User: The target is a bacterial DUF3368 domain-containing protein, possibly just one domain of it.

Target sequence: MTRQWVVNASPLIVLTKINQVHLLSELCDEVVIPSGVVQEICIAPDNDPAKLWILNEGTIYIQDVKQIDPVIAAWGLGLGESHVLTWIYNNPGYEAILDDRAAKTAALALEIPVRGTLGVILLAKREGKVEAAKPIFEQLIQVGFRVSTQVLESALRLVDE

Starting minibinder: DDAIFDLMDIREEKYGRETVELFLVEYEDVLEELDLENATDEDVELFEELFEKFVKRRRRRRR

The two are predicted to dock like this:
């Protein structure tokens, strides 16, 4: 199986905060981080975990997106989300790793596959990359990741926890 | 709240629990924009279109 992911800022930010960003390379064959996502992360202070990661270990994943495709621009998304969806619109076969509601709505309308941060953790549990998903979900909540009780319960049922 | 659960129960019988719960995990926040507490016929149709696109995409992607 070949997985190709284009990763938005929010999943990078939370995964680095909980020390699980290594899952990106363990779960997929190609990671793309568009220049717009890098730009958003690099607004943070120099000691920010996501900024430190992207400027060191993450540099190999960075790809320049020069223009937002007009089809994507019509949705009025943020810079990072627009770059993520533009990349996939022009390079079919990638999955978008993103959590933003408006970006997911655009992706569905454009038939772009999406996986959120919870979905990355679920996949990691199912592929044996982590021992348990529940402690990781708790860490996500502690660092500010928003999830409803119903979604959390569904996620835990999916991995029998 | 109640309307979204009724729609999910129907889909669970047809597609299985795993498919419905994966859809919830990925798209519950999108569904909240559809005002499913006061769902119109148009809202239900859109929900069903979104679910169909989700199921179709999973069939093309090998897990």
């Amino acid at each position: 199986m070949t997985r190709q992911w284009v990763v938005n800022a929010s999943p990078l930010i939370v995964l680095t905060k909980i020390n699980q960003v290594h899952l990106l390379s363990e779960l997929c064959d190609e990671v793309v981080i568009p220049s717009g996502v890098v730009q958003e992360i690099c607004i943070a202070p120099d000691n920010d975990p996501a900024k430190l990661w992207i400027l060191n270990e993450g540099t190999i994943y960075i790809q320049d997106v020069k223009q937002i495709d007009p089809v994507i621009a019509a949705w009025g998304l943020g810079l990072g989300e627009s770059h993520v969806l533009t990349w996939i619109y022009n390079n079919p076969g990638y999955e978008a790793i993103l959590d933003d509601r408006a970006a997911k709505t655009a992706a569905l309308a454009l038939e772009i596959p999406v996986r959120g941060t919870l979905g990355v953790i679920l996949l990691a549990k199912r592929e044996g990359k982590v021992e348990a998903a529940k402690p990781i979900f708790e860490q996500l909540i502690q660092v500010g990741f928003r999830v409803s009780t119903q979604v959390l319960e569904s996620a835990l049922r999916l991995v029998d926890e | 709240d109640d309307a979204i659960f009724d729609l999910m129960d129907i889909r669970e019988e047809k597609y299985g629990r795993e498919t419905v719960e994966l859809f919830l995990v990925e798209y519950e926040d999108v569904l909240e924009e559809l005002d499913l507490e006061n769902a119109t016929d148009e809202d239900v149709e859109l929900f069903e279109e979104l679910f169909e696109k989700f199921v179709k995409r999973r069939r093309r992607r090998r897990r």

What is the site like?

Reply: Its helices and loops offer hydrophobic residues, including L108, L118, V151 and L158, among basic ones such as R101, K104 and R157. The binder, whose second helix lies across this surface, has 63 residues, so higher numbers always belong to the target. Every structure and binding outcome here is computed, not measured.

User: Which way does predicted affinity move with F to N at position 5, E to V at 18 and E to F at 21?

Reply: Downward. In the starting design, first-helix F5 rests on Q150, while second-helix E18 and E21 form salt bridges with R126 and R157. The variant has no reliable pose, but losing two acids facing arginines plausibly contributes.

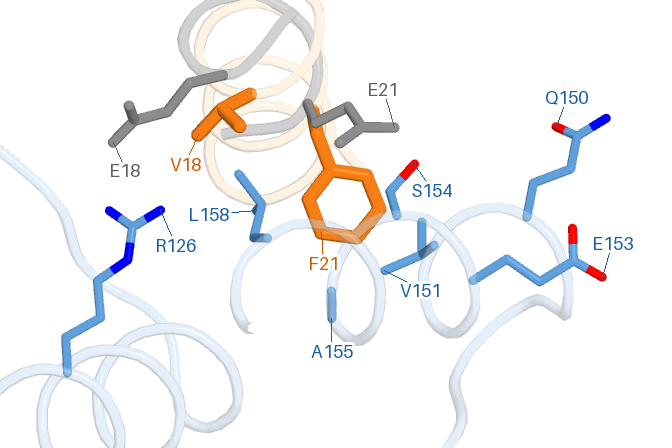
E to F at 21 and E to V at 18, overlaid on the earlier pose near R126 and L158, with old side chains gray, new ones orange and target residues blue. Only one of the repeated predictions is pictured each time, with dashes for its possible hydrogen bonds; the text follows the consensus of the predictions, so the two can differ.

User: Where do E to D at position 21, E to D at 26 and E to Y at 28 leave modelled binding?

Reply: Ahead, making this the running best. All three sit in the second helix. The shorter D21 keeps the R157 salt bridge and adds a hydrogen bond to S154. D26 retains hydrogen bonds to K104 and G116's backbone. Y28 extends beyond V151 to S148 and Q150, and a ring may suit that partly nonpolar patch better than an acid.

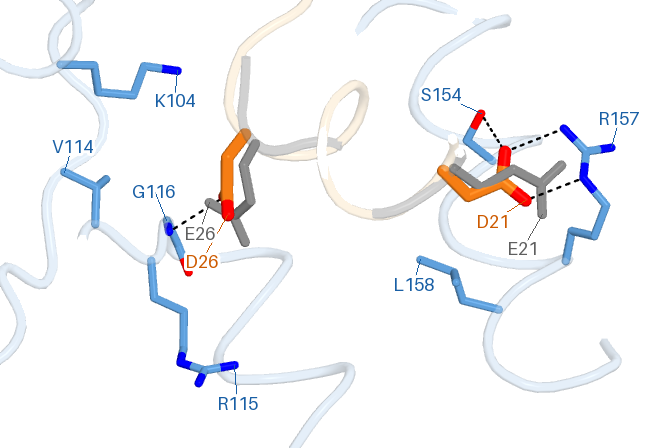
E to D at 21 and 26, with K104, G116, S154 and R157.

User: Is predicted binding lower or higher after V to M at position 25 and D to S at 26?

Reply: Much lower, with no dependable pose. V25 nestles against L122, S154 and A155, where methionine may be too long. Serine may not reproduce D26's bond to G116.

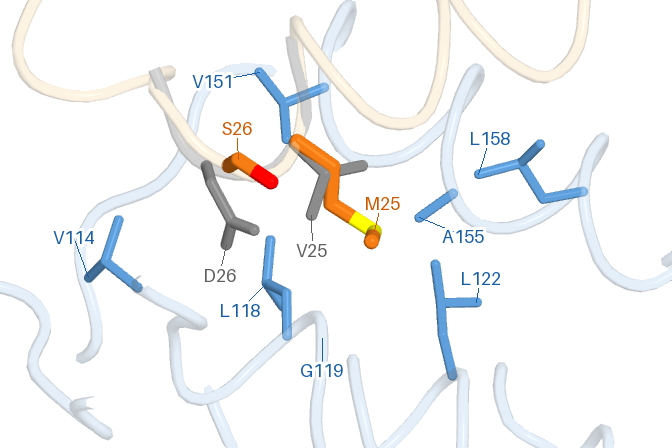
V to M at 25 and D to S at 26, near L118, L122 and A155.

User: Do R to D at position 17 and D to Q at 29 help or harm predicted binding?

Reply: They harm it greatly, leaving the pose uncertain. Second-helix R17 lies beside R157, so an acid there looks attractive. But D29 touches R101 and pairs with K104, and removing its charge may cost more.

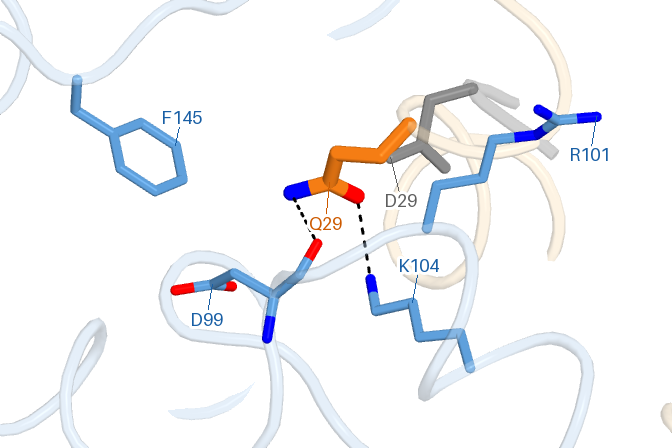
D to Q at 29, with R101 and K104.

User: Before I order L to Y at position 50 and K to R at 56, are they expected to hurt binding?

Reply: No, they help, and both carry forward. In the third helix, Y50 keeps leucine's contact with L108 using a broader side chain. R56 turns a glancing contact with E111 into a salt bridge, and K53 also meets E111. Neither substitution can be credited alone.

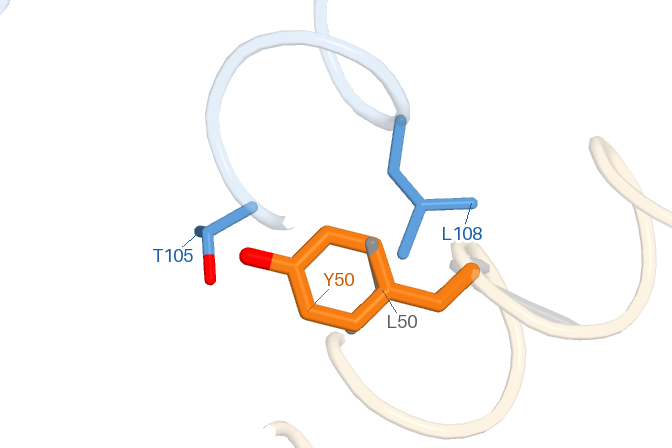
L to Y at 50, beside T105 and L108.

User: Where does computed affinity go with R to L at position 17 and K to P at 53?

Reply: Sharply down, without a trustworthy pose. R17 touches R157, while K53 hydrogen-bonds to A109's backbone and touches E111. Proline may disrupt the third helix itself.

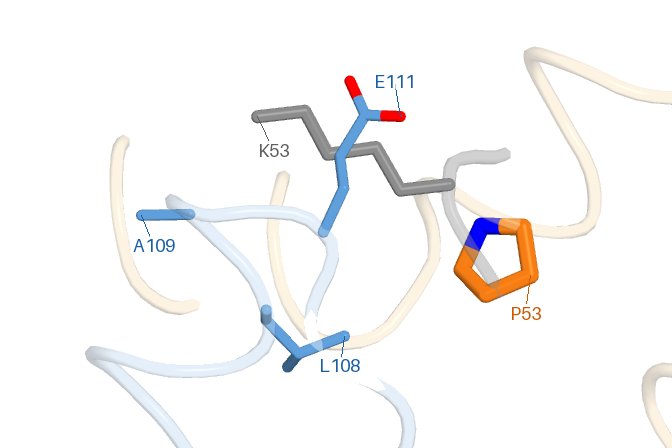
K to P at 53, overlaid on the earlier pose near A109 and E111.

User: How do L to Q at position 24, V to T at 25 and Y to H at 28 compare with the running best?

Reply: Far behind in predicted binding, with no convincing placement. L24 only grazes the target, but V25 meets L118 and L122, and Y28 meets V151. Added polarity probably suits these greasy neighbours poorly.

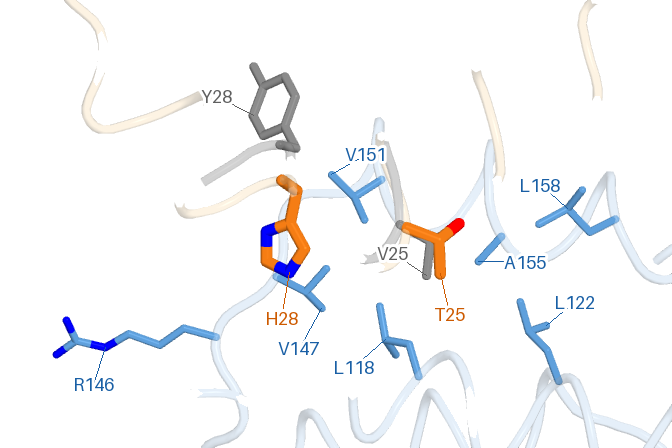
V to T at 25 and Y to H at 28, near L118, L122 and V151.

User: Is modelled binding lower or higher after D to E at position 1, R to N at 56 and R to Y at 57?

Reply: Essentially the same, so the running best stays. The terminal acid still hydrogen-bonds to Q150, and third-helix Y57 covers E111, I112 and P113 as arginine does. N56 loses the E111 salt bridge, suggesting it is dispensable.

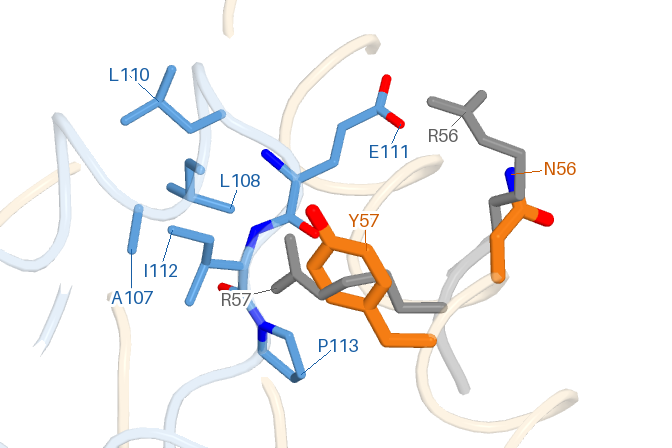
R to Y at 57 and R to N at 56, with E111, I112 and P113.

User: Tell me plainly whether F to Y at position 5 and Y to Q at 27 help or harm.

Reply: They harm predicted binding badly. Y5 still touches Q150, but second-helix Q27 keeps only L108 of tyrosine's two partners, losing K104. The V25 contact with L118 and D26's bond to G116 also disappear, as does D1's to Q150. Despite a new salt bridge between E32 and R101, the helix may sit less snugly.

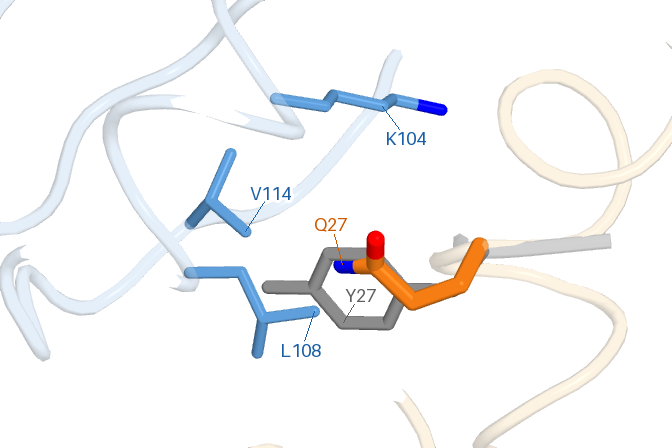
Y to Q at 27, with K104 and L108.

User: Before I order Y to M at position 27, R to E at 57 and R to L at 58, do they hurt?

Reply: Yes, predicted binding suffers severely, and no clear pose emerges. The ring against K104 and L108 is gone, and E57 could repel E111. Neighbouring R58 has no lasting contact to lose.

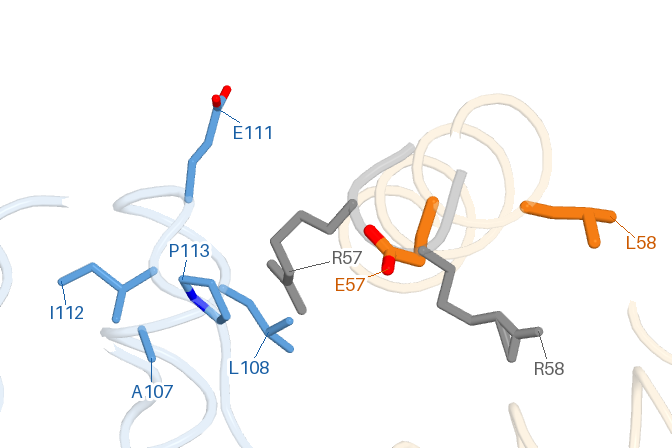
R to E at 57 and R to L at 58, near E111 and P113.

User: Which way does expected affinity move with D to S at position 21 and D to R at 26?

Reply: Far downward, with the placement unresolved. Serine cannot replace D21's salt bridge to R157, and R26 would bring positive charge near K104. Both changes work against this basic surface.

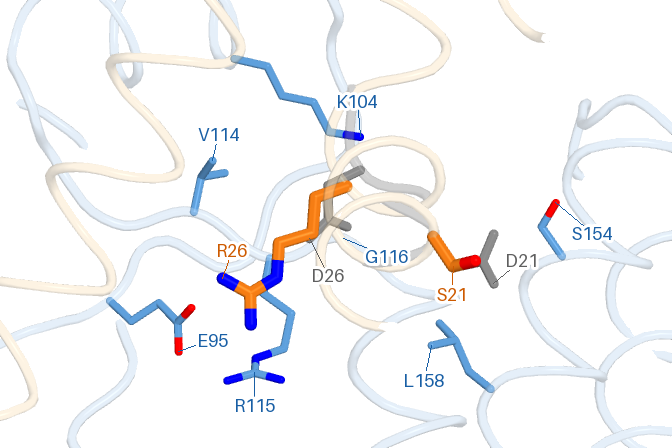
D to R at 26 and D to S at 21, near K104, G116 and S154.

User: Where does the variant with D to E at position 1, E to T at 18 and D to N at 21 stand?

Reply: Behind the running best in modelled binding. E1 loses Q150, while T18 loses the R126 salt bridge and merely brushes L158. N21 preserves the S154 hydrogen bond but not the R157 salt bridge, hinting that charge matters as well as shape.

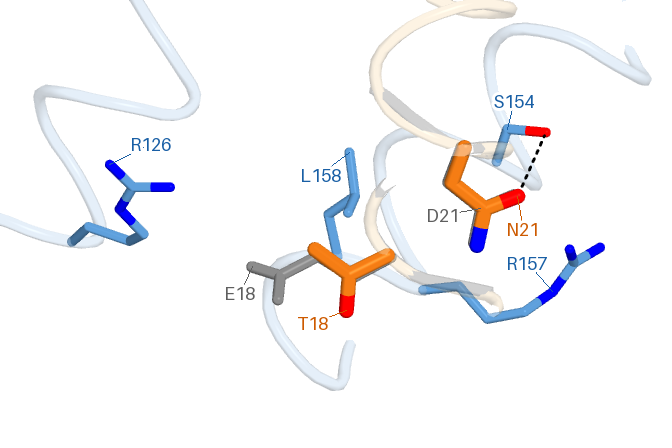
D to N at 21 and E to T at 18, with R126, S154 and R157.

User: Is predicted binding lower or higher after L to F at position 24, Y to H at 28 and K to R at 53?

Reply: Much lower. Yet F24 settles against Q150 and V151, H28 retains V151, and R53 adds an E111 salt bridge and a hydrogen bond to L108's backbone. D1 loses its bond to Q150, but the contacts hardly explain the drop.

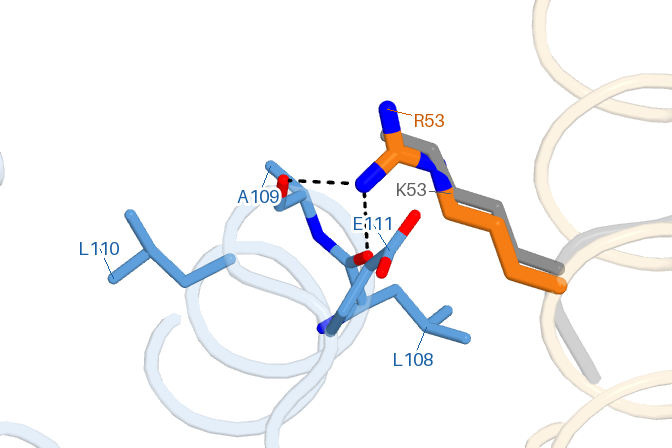
K to R at 53, with L108, A109 and E111.

User: Do L to Y at position 24, Y to N at 27 and Y to H at 28 help or harm?

Reply: They greatly harm computed binding, and the pose is unsettled. Y27 and Y28, which cover L108 and V151, become smaller and more polar. A ring at the marginal position 24 apparently cannot compensate.

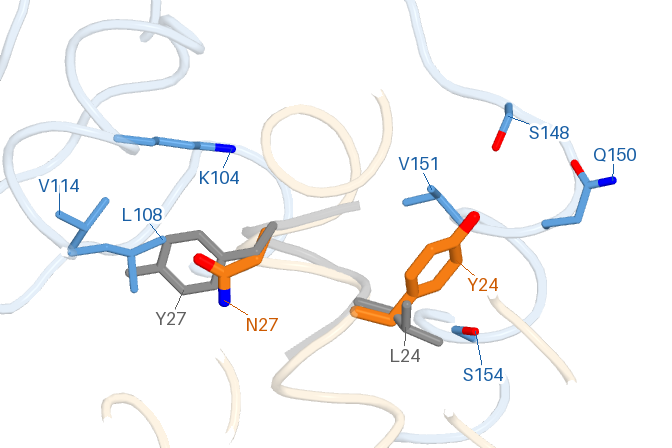
L to Y at 24 and Y to N at 27, near K104, L108 and V151.

User: Would ordering F to K at position 5 and E to W at 33 mean weaker predicted binding?

Reply: Yes, far weaker. K5 gives up phenylalanine's contact with Q150. At the second helix's end, W33 still touches R101 but offers it no complementary charge. Either could matter.

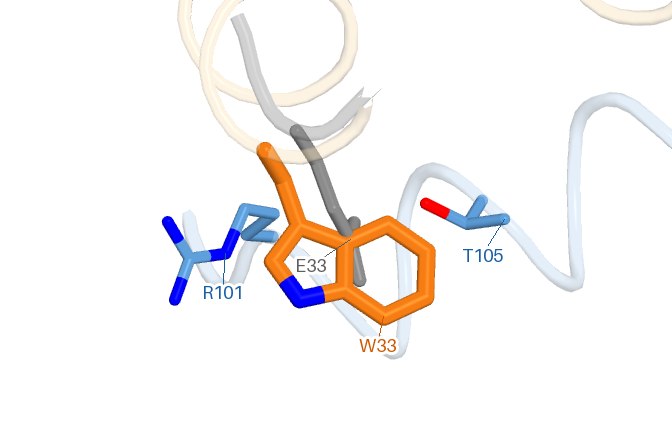
E to W at 33, beside R101 and T105.

User: Which way does modelled affinity move with D to S at position 1, E to N at 32 and K to E at 53?

Reply: Upward, giving a new running best with a shifted pose. Unlike E32, second-helix N32 engages the target, hydrogen-bonding with loop residue R146, including its backbone. S1 releases Q150, and E53 leaves A109 and E111 to graze R101. Y28 gains L118 and Y27 gains R101, while E18 loses R126 and D26 loses G116. The new seating may matter more than any single substitution.

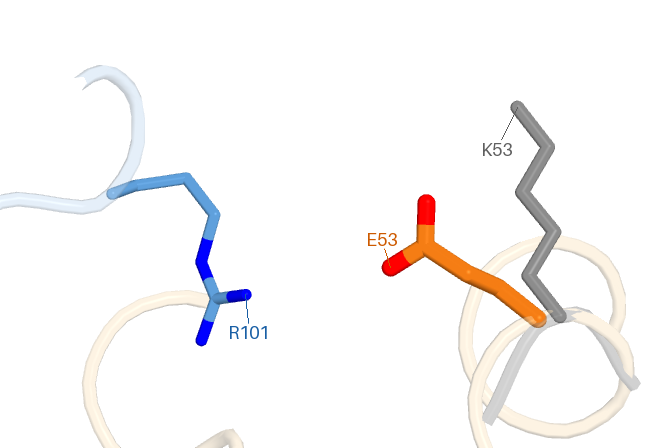
K to E at 53 near R101, with the old binder overlaid on the new pose.

User: Where do L to R at position 22, L to V at 31 and R to L at 58 stand in predicted binding?

Reply: Level with the running best, which stays. In the second helix, R22 still touches L158, though near like-charged R126, and V31 still touches V151. L58 remains out of contact. N32 gains a bond to S148's backbone, perhaps offsetting R60's lost salt bridge with E111.

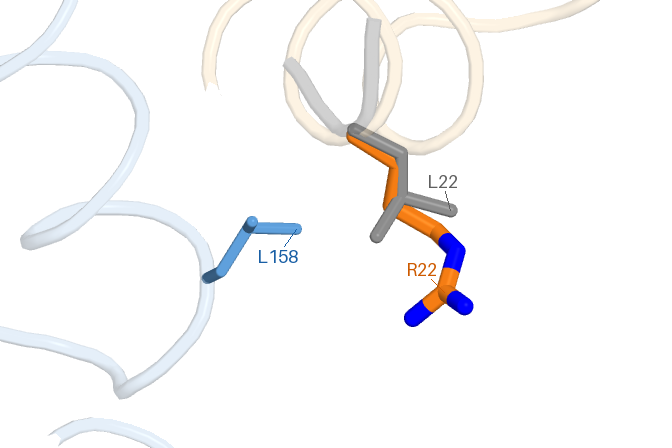
L to R at 22, beside L158.

User: Is expected binding lower or higher after L to D at position 22, N to Q at 32 and R to L at 57?

Reply: Much lower, and the pose moves. D22 leaves L158, L57 loses arginine's contact with L108, and Q32 trades the R146 hydrogen bonds for contact with S148. D21 also loses its S154 bond. Glutamine may be too long for that loop, though it isn't tested alone.

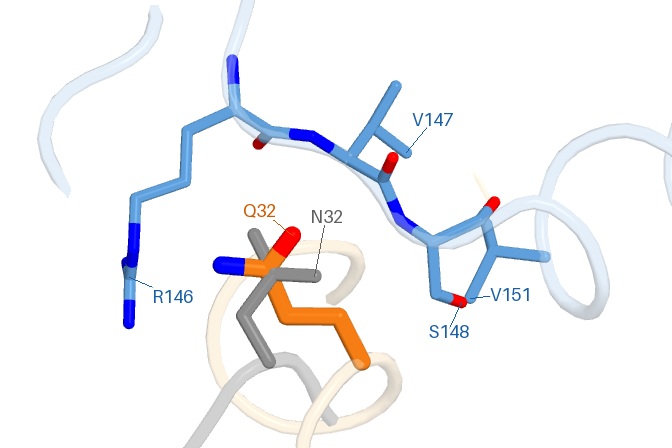
N to Q at 32, with R146 and S148.

User: Do R to Q at position 17 and R to Q at 63 help or harm predicted binding?

Reply: Neither, really, so they aren't kept. Q17 still touches R157 without the like charge, and position 63 in the tail makes no lasting contact either way. That repulsion seems minor.

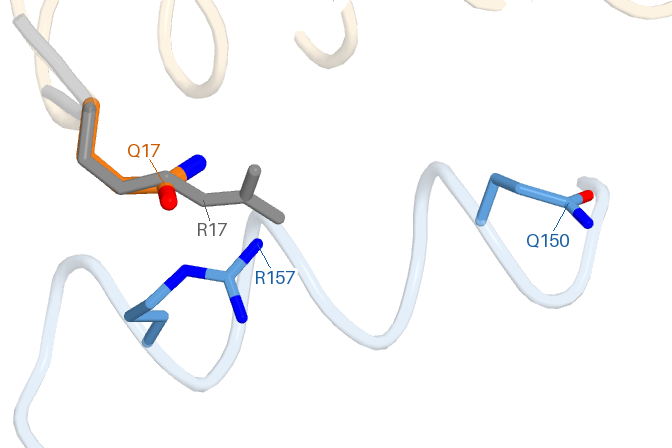
R to Q at 17, with Q150 and R157.

User: Which design is best overall?

Reply: The one carrying S1, D21, D26, Y28, N32, Y50, E53 and R56. Its modelled interface is confident, and it is predicted to bind far better than the start.

Its sequence: SDAIFDLMDIREEKYGRETVDLFLVDYYDVLNELDLENATDEDVELFEEYFEEFVRRRRRRRR

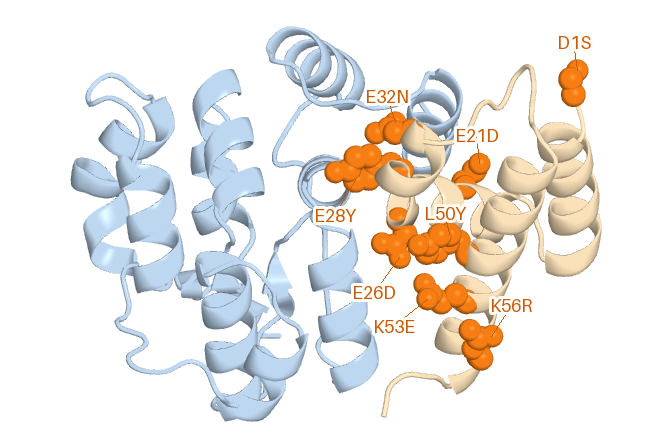
The final complex, with the target pale blue, the binder pale orange and side chains that differ from the start as orange spheres.

User: What does this target want from a binder?

Reply: The predictions favor an interface carried by the second helix, though grouped substitutions make individual preferences inferences. Compact, nonpolar V25 sits against L118, L122 and A155, while aromatic Y28 covers L118, F145 and V151. Acids face the arginines: D21 with R157, D29 with R101 and E33 with R146. D26 bonds through its backbone to R101 and K104, and the short amide N32 engages R146. Around these, Y27 and Y50 rest on R101, and F5 on Q150.

Positions 17, 22, 31, 56, 58 and 63 tolerate some change. The predictions discourage removing the central acids, replacing Y27 or Y28 with smaller polar residues, making position 25 longer or polar, and putting proline in the third helix.